Engineer: How does a binder grip a surface made mostly of loops, where acidic side chains sit among exposed hydrophobic ones? That is the problem at this site on a WapI family immunity protein from Micrococcaceae.

The target sequence is MKFVSRDGAIFELAVDSYQFPAREGAVFGRDADSNWLNVRGNLSLPDGRSSNFRDPCLTTWDARELADWLRSVSCGHAPSLSSNDGPGLVFDEPCLAFDAEQLEGDTAVLRVYLSLEAEPAFVVEGAHGMFENYVQLTMSLAELGRAAAEWDAEIKAYPVR

The starting minibinder, 63 residues long, is DELDEARDAEMRRLIRKYLSYLLGIDDDETVDAVFNDALANGKTLTDVKAAGRALYDELFKSR

Analyst: It has to cover the greasy patches while giving nearby charges polar partners. The binder's first helix runs from the target's F20 and R23 to E93 and E117, and its third from the target's D33 and W36 to M130. All structures and binding changes here are computed, not measured.

Engineer: What happens with R7N and T46V?

Analyst: Predicted binding is far weaker. In the first helix, R7 pairs with the target's D31 and hydrogen-bonds to S34; in the third, T46 hydrogen-bonds to the target's D33 and W36. Asparagine lacks the charge and valine the hydroxyl, which may matter, but the candidate has no reliable pose to inspect.

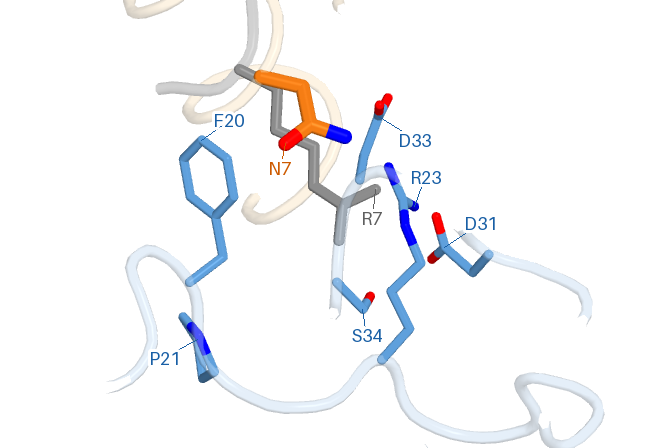
R7N near target F20, R23, D31 and S34, with the old side chain gray, the new one orange and target residues blue. In every panel, a dashed line is a polar contact in that particular model; the text counts only contacts that most of the models share.

Engineer: And A6V with R53K?

Analyst: The pair is predicted to be deleterious. Valine touches the target's F20 just as alanine does. In the third helix, lysine keeps arginine's contact with target V90 but loses D92, P94 and the hydrogen bond to the F91 backbone, perhaps for lack of the broad guanidinium group.

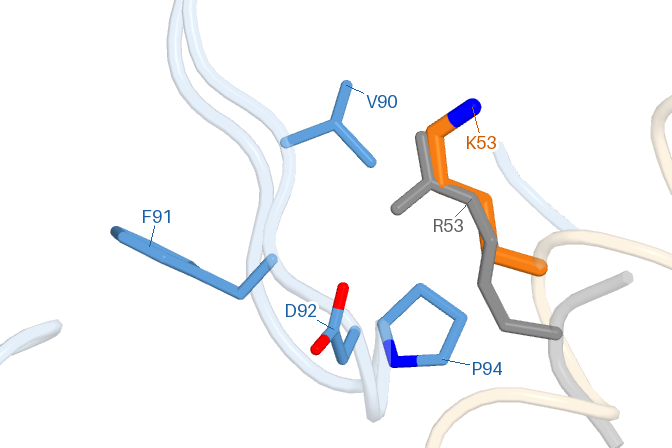
R53K beside target V90, F91, D92 and P94.

Engineer: How about L3V and T46L?

Analyst: This candidate is predicted to bind more tightly and becomes the running best. V3, early in the first helix, keeps only target P21 among leucine's contacts. L46 gives up threonine's side-chain hydrogen bonds, but retains the backbone bond to target D33, still rests against W36 and reaches D92. Extra packing may repay the lost polar bonds.

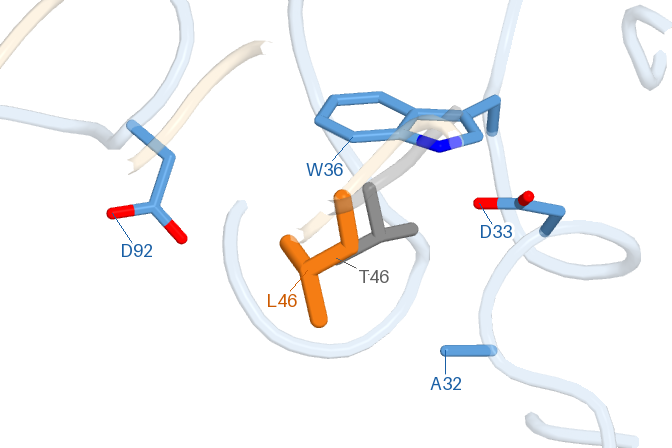
T46L among target A32, D33, W36 and D92.

Engineer: What does adding D1S, A6L and R7Q do?

Analyst: Predicted binding is stronger, and all three carry forward. S1 only grazes the target's R23, while L6 covers P21 as well as F20. Q7 loses the salt bridge to target D31, but hydrogen-bonds to R23 where arginine crowds it with a like charge. Relieved repulsion and wider packing could both contribute.

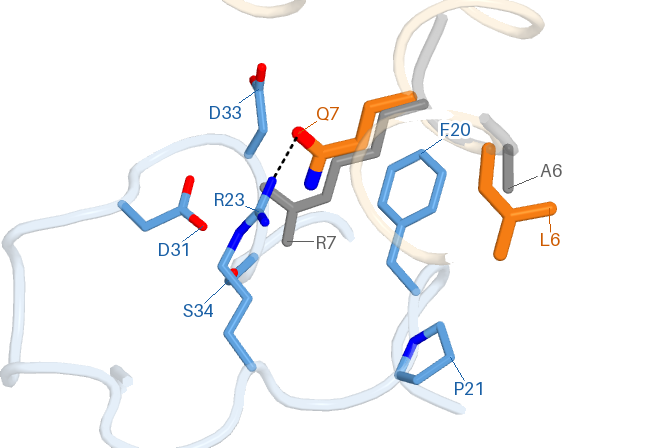
R7Q and A6L near target F20, P21, R23 and D31.

Engineer: What about D4Q, E10Q and L45M?

Analyst: They are predicted to be strongly deleterious, with no dependable placement of the binder. In the running best, D4 pairs with target R23, E10 hydrogen-bonds to target Q19, and L45 lies against target F20 and D33. Neutralizing two first-helix acids may be costly, but the methionine could share the blame.

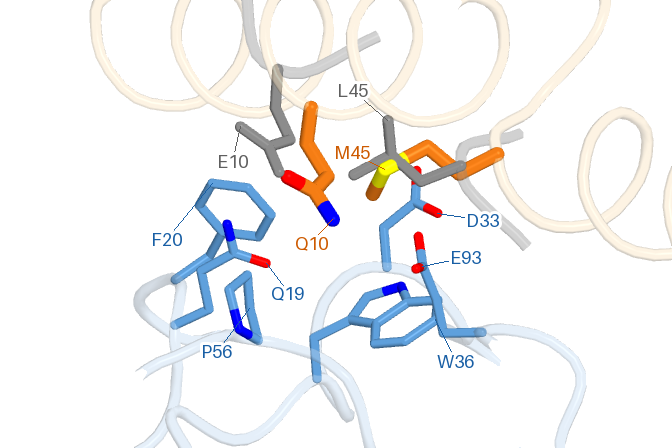
E10Q and L45M near target Q19, F20, D33 and W36.

Engineer: How do Q7W, L46W and K49I fare?

Analyst: The candidate is predicted to bind far more weakly, and its pose is uncertain. Tryptophans may be too bulky where Q7 meets target F20 and L46 meets target W36. Isoleucine also cannot supply the hydrogen bond from K49, in the third helix, to the target's P56 backbone.

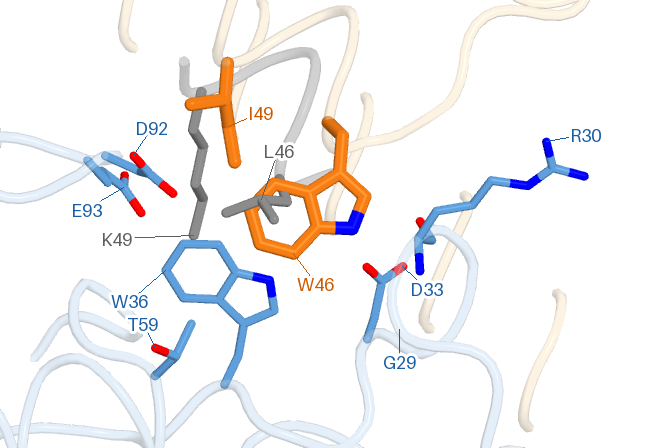
L46W and K49I near target D33, W36, D92 and E93.

Engineer: And L45V with Y56I?

Analyst: These third-helix mutations are predicted to be beneficial and join the running best. V45 adds contact with the target's W36. I56 loses tyrosine's hydrogen bond to the target's M130 backbone and its contact with F131, but sits against P94 and M130. The binder's F60 now reaches M130 too, so smaller side chains may let this helix settle differently.

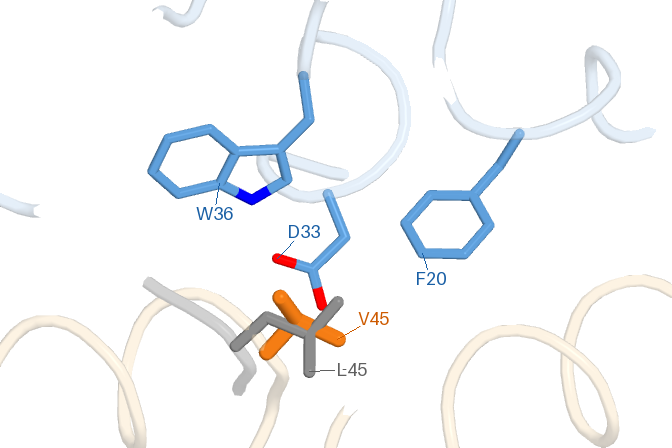
L45V beside target F20, D33 and W36.

Engineer: What comes of T44I and R53M?

Analyst: Predicted binding is much weaker, and no trustworthy complex emerges. T44, in the loop before the third helix, only brushes target D33. R53 lies along target D92 and bonds to the F91 backbone, so losing its charge and donors is a plausible cause, though not an isolated one.

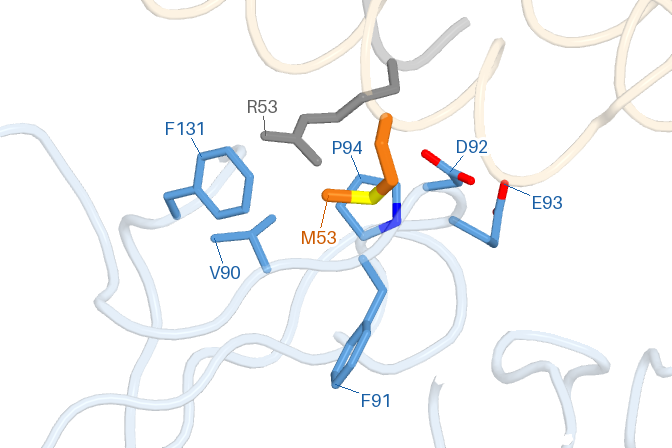
R53M laid onto the earlier design's pose, near target V90, F91, D92 and P94.

Engineer: What about S1Y and T44N?

Analyst: They are predicted to be strongly deleterious. At the binder's tip, Y1 finds no lasting partner, while N44 rests against target D33 more fully than threonine does. These small contact changes do not explain so large a loss.

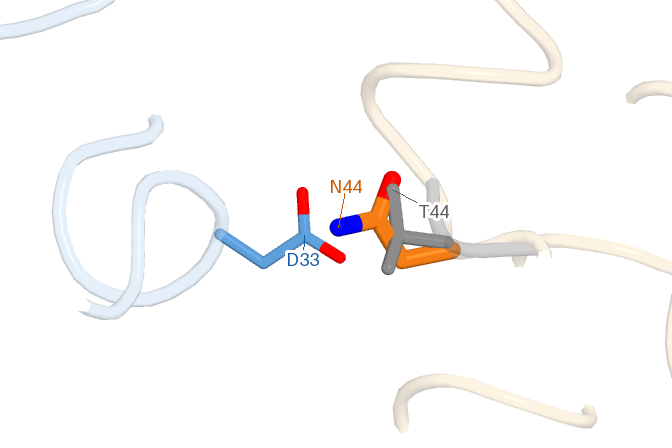
T44N beside target D33.

Engineer: And L6M together with R53M?

Analyst: That candidate is predicted to bind more weakly. M6 covers the target's F20 and P21 as leucine does. M53 keeps arginine's packing and adds target F131, but loses the bond to the F91 backbone. Hydrophobic contact may be a poor substitute for that bond.

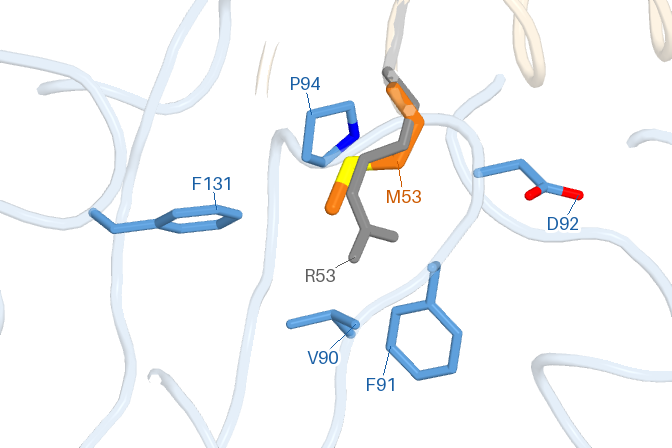
R53M among target V90, F91, D92, P94 and F131.

Engineer: How do V3L and K17R compare with the running best?

Analyst: Predicted binding is far weaker. L3 regains the target's F20, while binder L6 loses target P21, suggesting that the leucines compete for room. Along the same helix, R17 keeps lysine's salt bridges to target E93 and E117 and shifts its packing from E117 to L116. Neither change clearly accounts for the size of the drop.

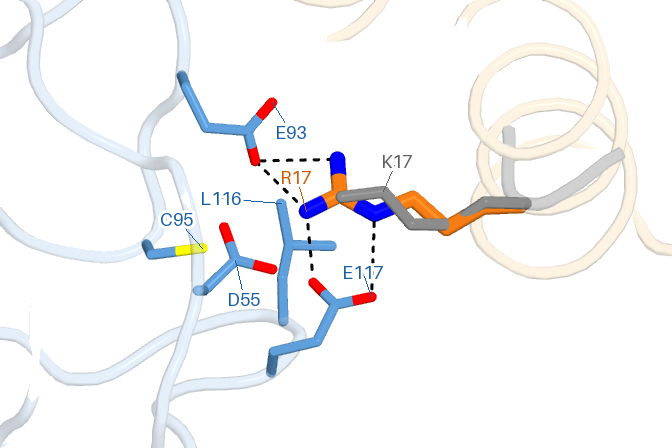
K17R near target E93, L116 and E117.

Engineer: What happens with L6M and I56L?

Analyst: The pair is predicted to be deleterious. M6 keeps the same partners, and L56 adds target F131 to P94 and M130. The contacts offer no explanation, although side-chain shape might matter.

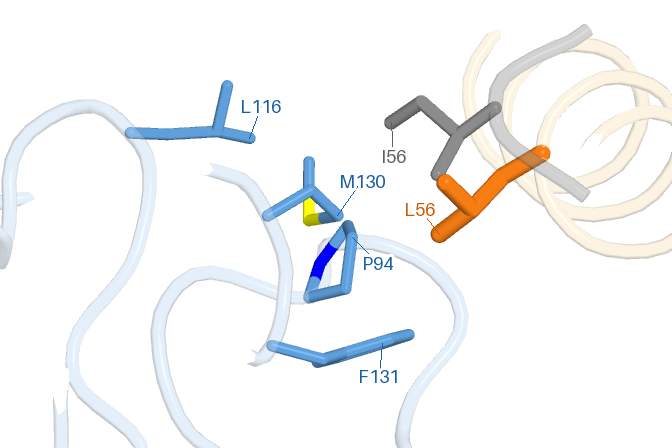
I56L beside target P94, L116, M130 and F131.

Engineer: And Y18R with R53F?

Analyst: This candidate is predicted to bind much more weakly and cannot be placed reliably. It removes both the first-helix tyrosine that hydrogen-bonds to target E93 and the arginine that bonds to the target's F91 backbone. A phenyl ring cannot make the latter bond, which may be part of the cost.

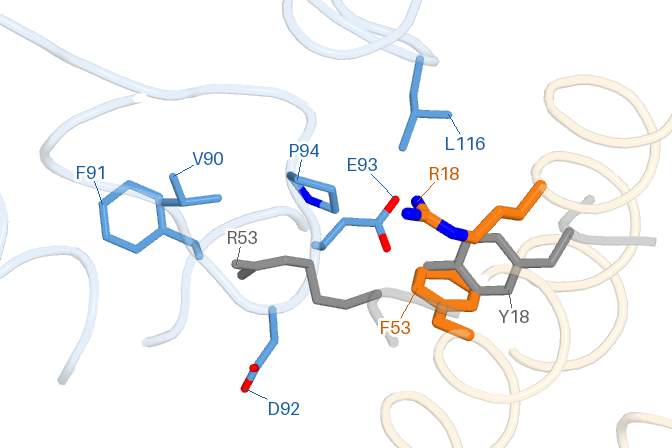
R53F and Y18R laid onto the earlier design's pose, near target F91, D92, E93 and L116.

Engineer: What do D26T and A50Q do?

Analyst: They are predicted to be beneficial, and both enter the running best. Binder position 26 sits in a loop, without steady target contact before or after. In the third helix, Q50 reaches the target's D92, which alanine does not. A polar amide plausibly suits that acidic neighbour, though removing a negative charge at 26 could also help.

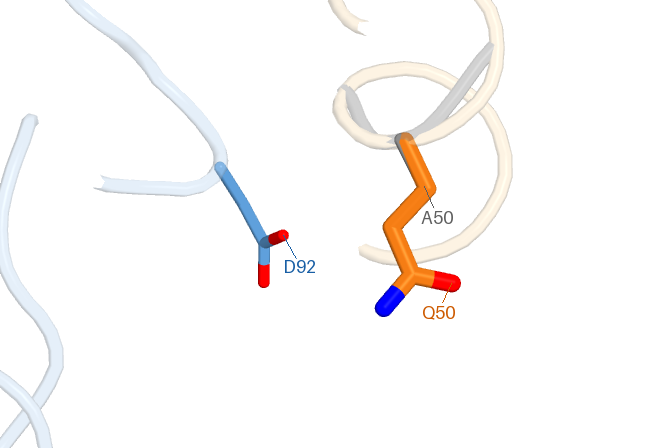
A50Q beside target D92.

Engineer: How about Q7D and K49H?

Analyst: Predicted binding is far weaker, leaving no credible pose. Q7 lies against the target's D33, which might repel an aspartate. Histidine is shorter than lysine and mostly neutral, so it may neither reach the target's P56 backbone nor complement E93.

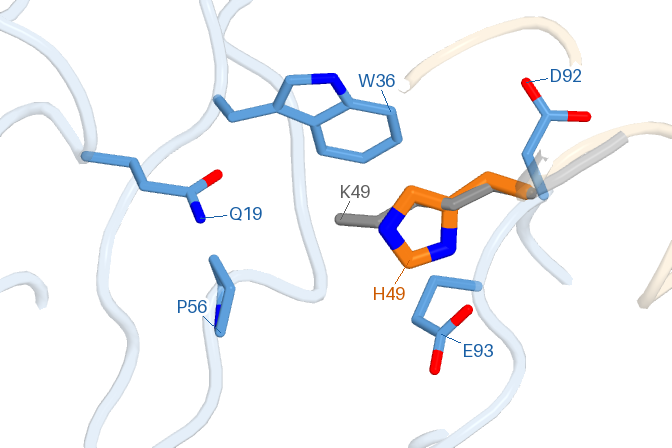
K49H laid onto the earlier design's pose, near target W36, P56, D92 and E93.

Engineer: And V45K with K49Y?

Analyst: These mutations are predicted to be strongly deleterious, and the new contacts are uncertain. Lysine brings a long, charged chain where valine fits against target D33 and W36. Tyrosine replaces the positive charge beside target E93 with a bulky ring. Either could disturb this patch.

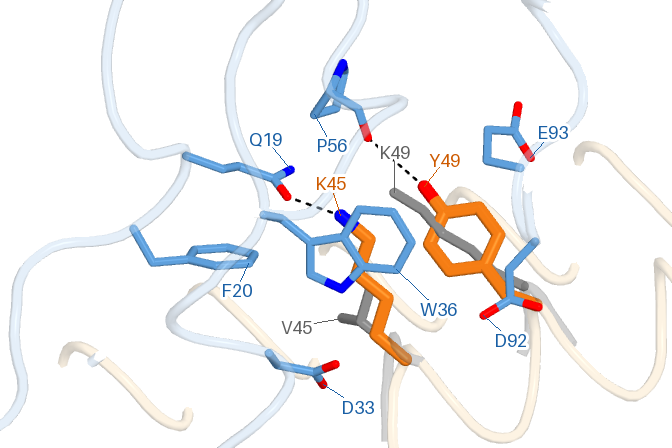
V45K and K49Y near target D33, W36, P56 and E93.

Engineer: What about K17E, Y18F and R53K?

Analyst: The candidate is predicted to bind more weakly. E17 faces the target's E93 and E117 with a like charge instead of salt bridges, and F18 loses the hydrogen bond to E93. K53 loses target D92 and the F91 backbone bond. Each removes a polar interaction, so all may contribute.

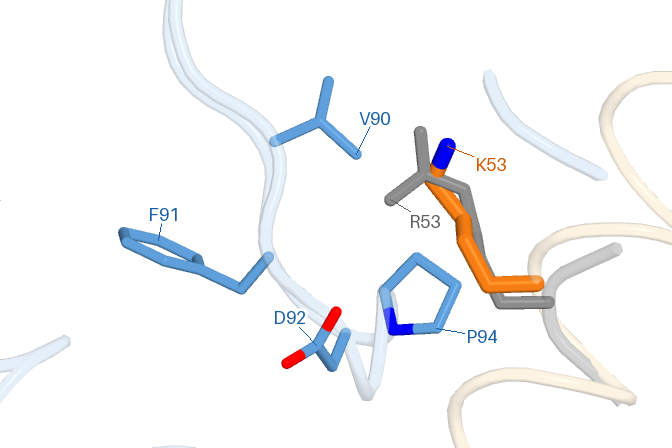
R53K near target V90, F91, D92 and P94.

Engineer: Which design is best overall?

Analyst: The one carrying D1S, L3V, A6L, R7Q, D26T, L45V, T46L, A50Q and Y56I. Its interface is confidently modelled, and it is predicted to bind far more tightly than the start.

Its sequence is SEVDELQDAEMRRLIRKYLSYLLGITDDETVDAVFNDALANGKTVLDVKQAGRALIDELFKSR

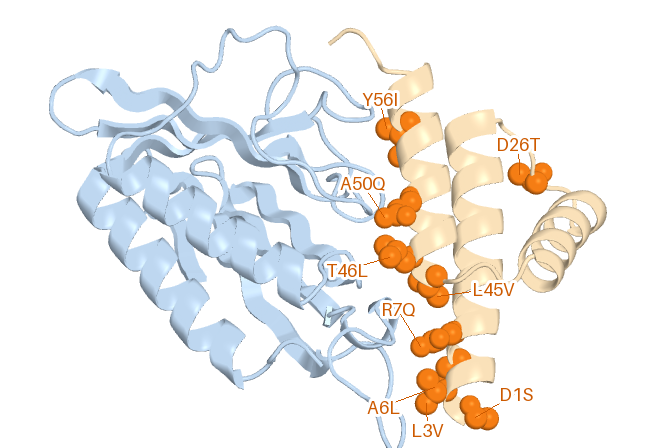
The final complex, with the target pale blue, the binder pale orange and side chains that differ from the start as orange spheres.

Engineer: So what does this target want from a binder?

Analyst: The mutations come in groups, so each preference is an inference. On the first helix, the predictions favor a compact V3 and a larger L6 over the target's F20 and P21 patch, with acidic D4 and neutral Q7 facing target R23, and E10 bonding to target Q19. Basic R13 and K17 and the hydroxyl of Y18 complement the target's E93 and E117, while binder Y21 bonds to the target's M130 backbone.

On the third helix, they favor aliphatic V45 and L46 against target W36, polar Q50 beside target D92, and branched I56 against target P94 and M130. Binder positions 49 and 53 do best as lysine and arginine, long positive donors that reach the target's backbone. Every candidate replacing either has weaker predicted binding. The predictions also argue against acids at binder positions 7 and 17, bulky aromatics at 46 and 49, and assuming that extra contact alone makes a better interface.